The starting design was a helical minibinder of 90 residues, set against the protein with UniProt accession Q9K998.

Target sequence: MAKEPLIRVLLIEDDPMVQEVNRMFVEKLSGFTIVGTTATGEEGMVKTRELQPDLILLDIFMPKQDGLSFIKQIREQYIDVDIIAVTAANDTKTIKTLLRYGVMDYLVKPFTFERLKAALTQYEEMFRKMQKEAELSQDSLDEMIKQKQAQANMDDLPKGLHAHTLQQVIERLEELDEPKSAEEIGRDVGLARVTVRRYLNYLESVGQVEMDLTYGSIGRPIQTYKLKQG

Starting sequence: TPEVEDQIDKMEKMIDLLEEKLERAEENPDDPEKVKRLEKVIFMLYSMIYYLAEEAKSNPDDPEAVQRLKDLAERIWDLAKKIVELVKRS

Folding the sequences together gives this model.
Amino acid sequence: MAKEPLIRVLLIEDDPMVQEVNRMFVEKLSGFTIVGTTATGEEGMVKTRELQPDLILLDIFMPKQDGLSFIKQIREQYIDVDIIAVTAANDTKTIKTLLRYGVMDYLVKPFTFERLKAALTQYEEMFRKMQKEAELSQDSLDEMIKQKQAQANMDDLPKGLHAHTLQQVIERLEELDEPKSAEEIGRDVGLARVTVRRYLNYLESVGQVEMDLTYGSIGRPIQTYKLKQG
Amino acid sequence: TPEVEDQIDKMEKMIDLLEEKLERAEENPDDPEKVKRLEKVIFMLYSMIYYLAEEAKSNPDDPEAVQRLKDLAERIWDLAKKIVELVKRS
């Protein structure tokens, strides 16, 4: 059987512990391989030229170099590499700037393995589609532009989220007097835990919801959510 | 499987490092922001332990992997409790 070529990933992350966790997350996914890691954007530029990765996982807020400046340099030098941004910032202006620079997706730290898996699975689907076409036809090119435009033209909601349901989740959060788990919130609004977590992750990514680890009566840490005060 | 065991080995090494860093923070509890950063790494690791454990239960041909993942989850829980105690003391 012919094997699909692995997607070659460069990690740019200044925290060595987060870097190692990101490595473990990516290496769990069978379609990907880590070809390098760097702790700075400057080293990242060098490694990008040396290794010619397919994809960069880039931490935007590194202490010594602004990740936005790195993306700008990549685009200005016409380096053919896709970027998924990893960021501590969850404000709308930062996210819009990243999308304007043509990043494929963004992840807000801390993120779960499931969130990274979703982003990389979506990226792999697009990557494989492009590989299967021996040359771009007008129809294939139109389809790729349509996918990119749909991602860039999403005003406020990712795929699979509905405004009405999002409002239900927001209204429930407004009624809370203490942080609650996704399971508890989902029970109250009639949504499965997985479904409501997608809405909560979105709300956290746009700065409306705060997530924390809370220790319940059974002794396991659980993710709880509340509206951000401000 | 050998692939799963390698993943568990890597997580175990990271947990070893977290325990060492937290032990040093207990001896010198001057930097709560450093401790909060460890909490974030613990959260990310726990999410992978949880995922692998659920995967291993769905494919029950590796009960030793399930037990190792349970042991790692308990170590993560102990670290989380230590972080709560350390923050309360500062």

All structures and binding outcomes here were computed, not measured. Binder helices 1 and 2 covered a hydrophobic patch formed by the target's Met17, Val21, Met24 and Phe25. Helix 2 also lay along target Pro110 to Phe113, while helix 3 rested on the target segment from Tyr215 to Pro221.

## Round 1: positions 7 and 43

Gln7→Tyr in helix 1 and Phe43→Gln in helix 2 together decreased predicted affinity and were dropped. Gln7 had only grazed target Lys28, whereas tyrosine lay against Met24, Glu27 and Lys28 and made backbone hydrogen bonds. Gln43 gained a hydrogen bond to target Asp212 but lost the ring's packing against Thr112 and Gln223. That loss may have outweighed the gains, though neither mutation was tested alone.

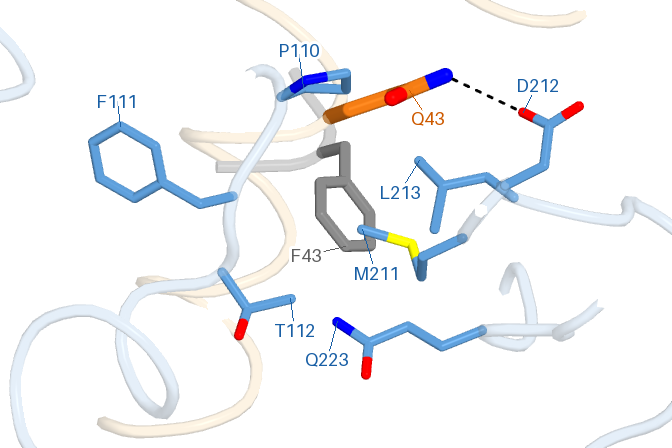
Phe43→Gln near target Pro110, Thr112, Asp212 and Leu213, with the old side chain gray, the new one orange and target residues blue. Throughout, dashed lines are the polar contacts of just the one model drawn; the discussion ignores those that don't recur across predictions.

## Round 2: positions 10 and 51

With Lys10→Gln in helix 1 and Tyr51→Lys in helix 2, the modelled interface deteriorated sharply, and the parent sequence stood. Lys10 had formed a salt bridge with target Glu27, and Tyr51 had touched target Lys28 and Phe113 while hydrogen-bonding to Lys117. The variant could not be placed reliably, so its contacts were unknown. Removing a charge pair and putting lysine among target lysines were both plausible costs.

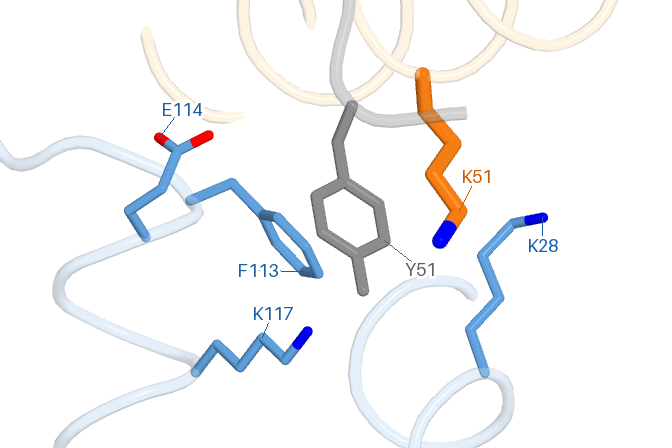
Tyr51→Lys beside target Lys28, Phe113, Glu114 and Lys117.

## Round 3: positions 10 and 48

Lys10→Arg, paired with Met48→Leu in helix 2, increased predicted affinity, and both entered the parent sequence. Arginine kept the salt bridge to target Glu27 and added one to Glu20, despite approaching the positive Arg23. Leu48 stayed on target Met24 and Phe25 and traded Lys28 for Phe113. Either the broader charge pairing or the more hydrophobic packing could have been responsible.

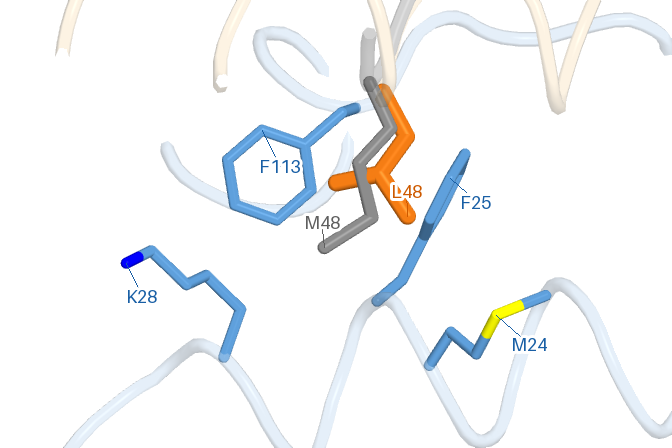
Met48→Leu among target Met24, Phe25, Lys28 and Phe113.

## Round 4: position 10

Predicted affinity decreased with Arg10→Asn, so arginine stayed. The short, neutral amide merely brushed target Glu20 and Met24, suggesting that arginine's reach and its salt bridges to Glu20 and Glu27 had mattered.

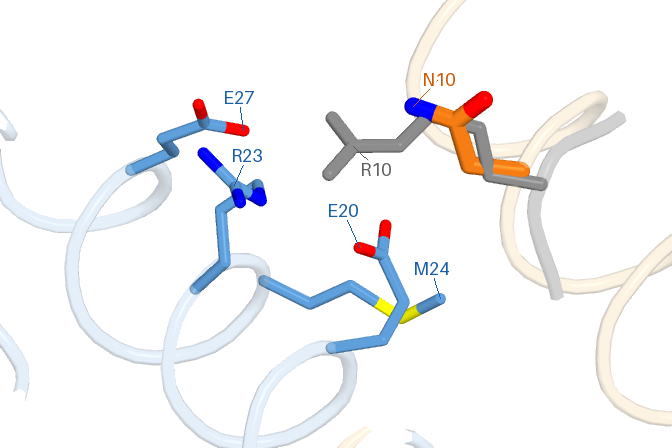
Arg10→Asn facing target Glu20, Arg23, Met24 and Glu27.

## Round 5: position 7

Gln7→Leu improved the modelled interface and was carried forward. Where glutamine had hardly reached target Lys28, leucine packed against both Lys28 and Met24, probably extending the hydrophobic cover provided by helix 1. The gain came despite a lost salt bridge between binder Arg37 and target Asp15.

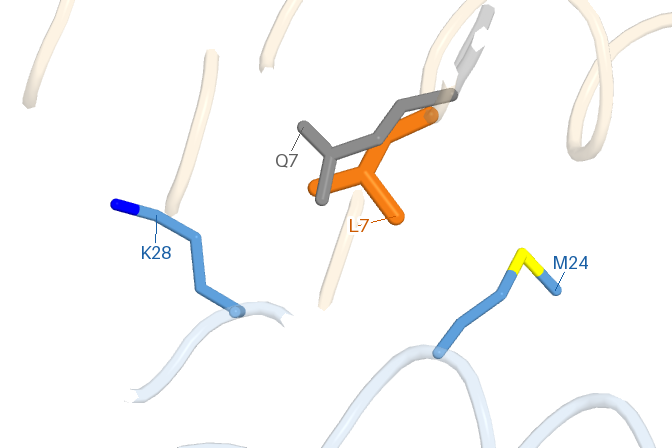
Gln7→Leu next to target Met24 and Lys28.

## Round 6: position 46

Tyr46→Thr in helix 2 left predicted affinity essentially unchanged and was not kept. Neither side chain touched the target consistently. Shifts elsewhere went both ways: binder Tyr50 gained a hydrogen bond to target Arg220, for example, while binder Leu48 lost target Met24.

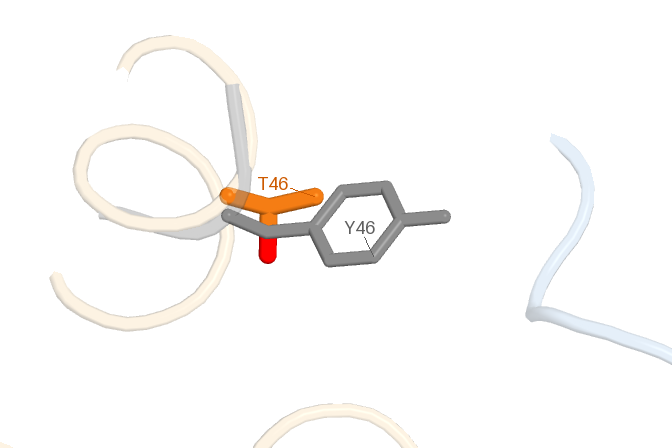
Tyr46→Thr, with the old binder overlaid on the new pose and no target residue near enough to draw.

## Round 7: position 10

Arg10→Met caused a large decrease in predicted affinity and was discarded. Methionine preserved the packing against target Met24 but could not pair with Glu20 or Glu27. Taken with round 4, this implied that length and hydrophobic contact could not replace positive charge here. Binder Lys36 also came close to target Lys159, a possible further penalty.

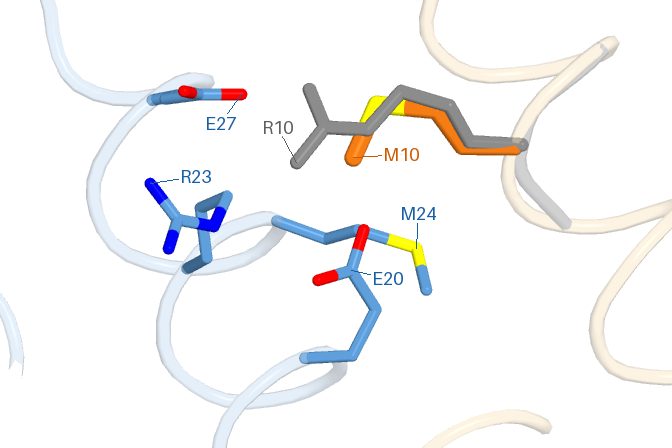
Arg10→Met near target Glu20, Arg23, Met24 and Glu27, with the old binder overlaid on the new pose.

## Round 8: position 46

The modelled interface improved with Tyr46→Ala, which joined the parent sequence. Neither residue held a steady target contact in this comparison, so the contacts did not explain the gain. Alanine is small and favors helices more than tyrosine or β-branched threonine does, which might be why it helped where threonine had not.

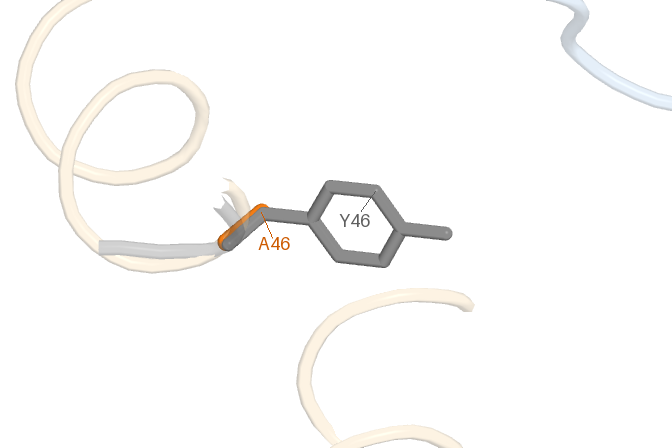
Tyr46→Ala, with the old binder superimposed on the new pose and no target residue within drawing range.

## Round 9: positions 43, 45 and 84

Phe43→Ile and Leu45→Val in helix 2, with Val84→Ile in helix 3, made no appreciable difference to predicted affinity, and none was retained. Ile43 kept target Pro110 but lost Phe111, Thr112, Met211 and Leu213. Position 45 remained marginal, and position 84 came away from target Tyr215. Why so much lost packing cost so little was unclear.

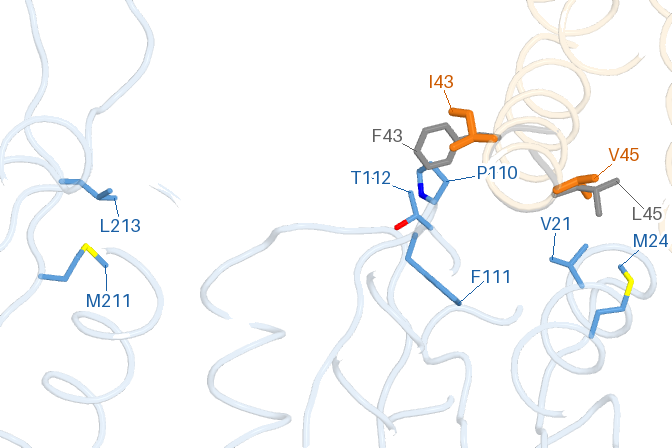
Phe43→Ile and Leu45→Val with target Val21, Met24, Pro110 to Thr112, Met211 and Leu213.

## Round 10: positions 14, 48 and 84

Combining Met14→Ile in helix 1 with Leu48→Trp and Val84→Met made the modelled interface deteriorate greatly, so the parent sequence remained. Ile14 still met target Met17 and Glu20, while Met84 lacked valine's contact with target Tyr215. Trp48 added target Lys28 to leucine's partners, but its bulky ring may have fitted poorly among them. The blame could not be assigned to any one mutation.

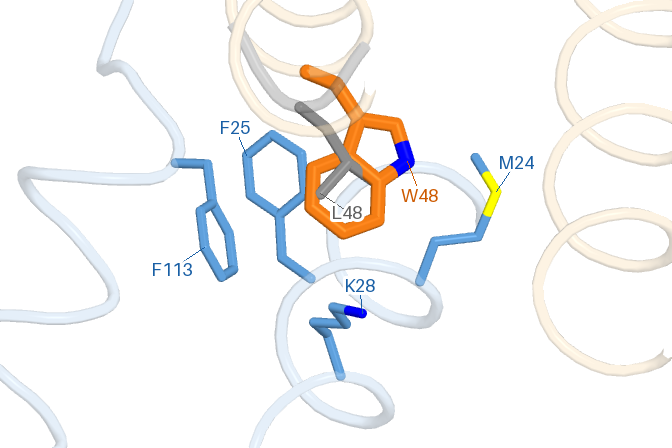
Leu48→Trp amid target Met24, Phe25, Lys28 and Phe113.

## Round 11: positions 10 and 81

Arg10→His, together with Lys81→Leu in helix 3, decreased predicted affinity, and both were set aside. Histidine hydrogen-bonded to target Glu20 and Arg23 but, being shorter and mostly neutral, did not reproduce arginine's salt bridges. Position 81 had no stable target contact before or after, making position 10 the likelier cause.

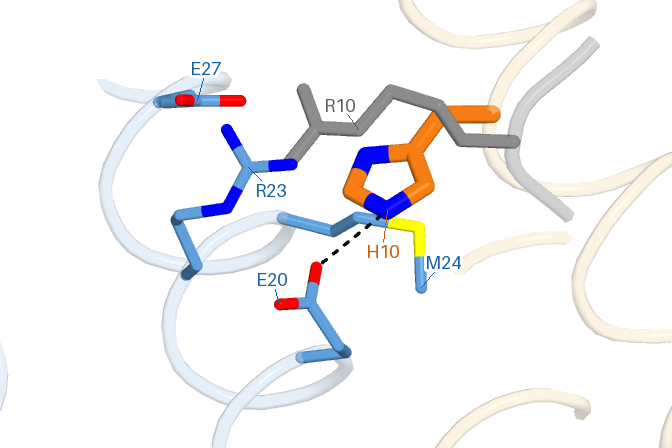
Arg10→His opposite target Glu20, Arg23, Met24 and Glu27.

## Round 12: positions 40, 77 and 84

Lys40→Trp in helix 2, with Trp77→Arg and Val84→Lys in helix 3, increased predicted affinity, and all three were adopted. Lys40 had touched only target Pro110, whereas the broad indole also covered Ala88 and Lys109. Position 77 exchanged packing against target Arg220 and Pro221 for a hydrogen bond to the Ser217 backbone. Position 84 left target Tyr215 and formed a salt bridge with Asp212. Better loop coverage and the new polar contacts may both have contributed.

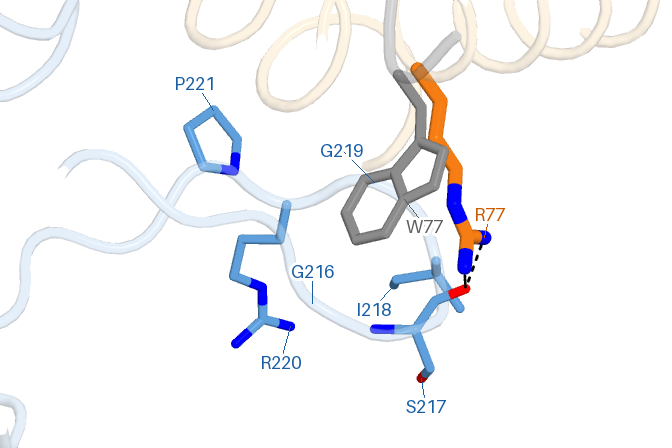
Trp77→Arg alongside target Gly216 to Pro221, including Ser217.

## Round 13: position 41

After Val41→Ile in helix 2, predicted affinity held about level, and valine was retained. The longer side chain reached target Val18 as well as Met17. Meanwhile binder Met44 gained target Val18 but lost Val21 and Phe25, so packing seemed to be redistributed without net benefit.

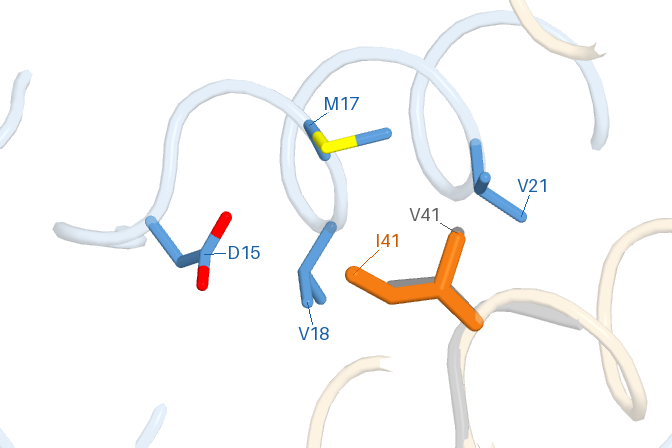
Val41→Ile near target Asp15, Met17, Val18 and Val21.

## Round 14: positions 48, 77 and 84

Leu48→Trp, Arg77→Trp and Lys84→Trp together brought a steep deterioration of the modelled interface and were not kept. Trp48 again added target Lys28, but neither helix 3 tryptophan found a steady partner, and the links to target Ser217 and Asp212 vanished. Binder Glu39 and Phe43 also lost target Leu213. Crowding at position 48, the missing polar contacts, or both could explain the result.

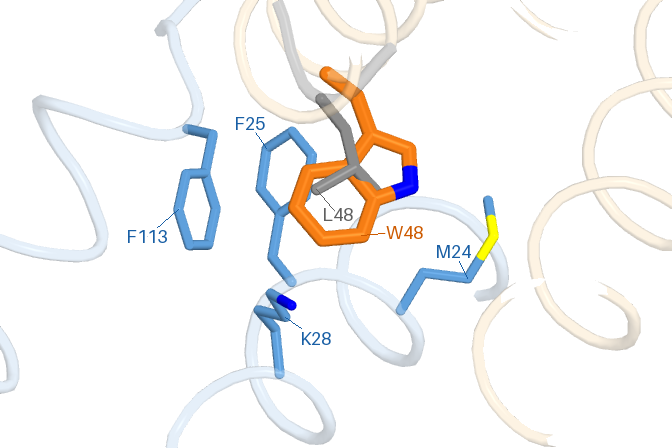
Leu48→Trp with target Met24, Phe25, Lys28 and Phe113.

## The resulting design

The best design came from round 12, with a confidently modelled interface and predicted affinity far above that of the start. It carried Gln7→Leu, Lys10→Arg, Lys40→Trp, Tyr46→Ala, Met48→Leu, Trp77→Arg and Val84→Lys.

Final sequence: TPEVEDLIDRMEKMIDLLEEKLERAEENPDDPEKVKRLEWVIFMLASLIYYLAEEAKSNPDDPEAVQRLKDLAERIRDLAKKIKELVKRS

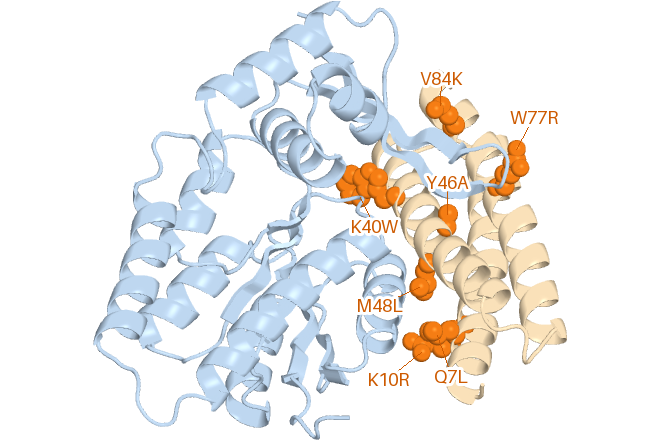
The final complex, with the target pale blue, the binder pale orange and side chains that differ from the start as orange spheres.

The predictions favored hydrophobic cover over target Met17, Val21, Met24, Phe25 and Phe113, supplied by binder Leu7, Met11, Met14, Val41, Met44 and Leu48. The clearest preference was for a long, positive side chain at binder position 10, with arginine reaching target Glu20 and Glu27. Alanine was preferred at position 46, which finally sat against target Tyr215 and Pro221.

Binder aromatics at 40, 43 and 51 lined target Lys109 to Glu114, although isoleucine was tolerated at 43 in one combination. Trp40 and the polar pair Arg77 and Lys84 were supported only as a set. The predictions argued against uncharged residues at position 10 and, less certainly because other mutations came along, against tryptophan at 48 or 84, lysine at 51 and glutamine at 43.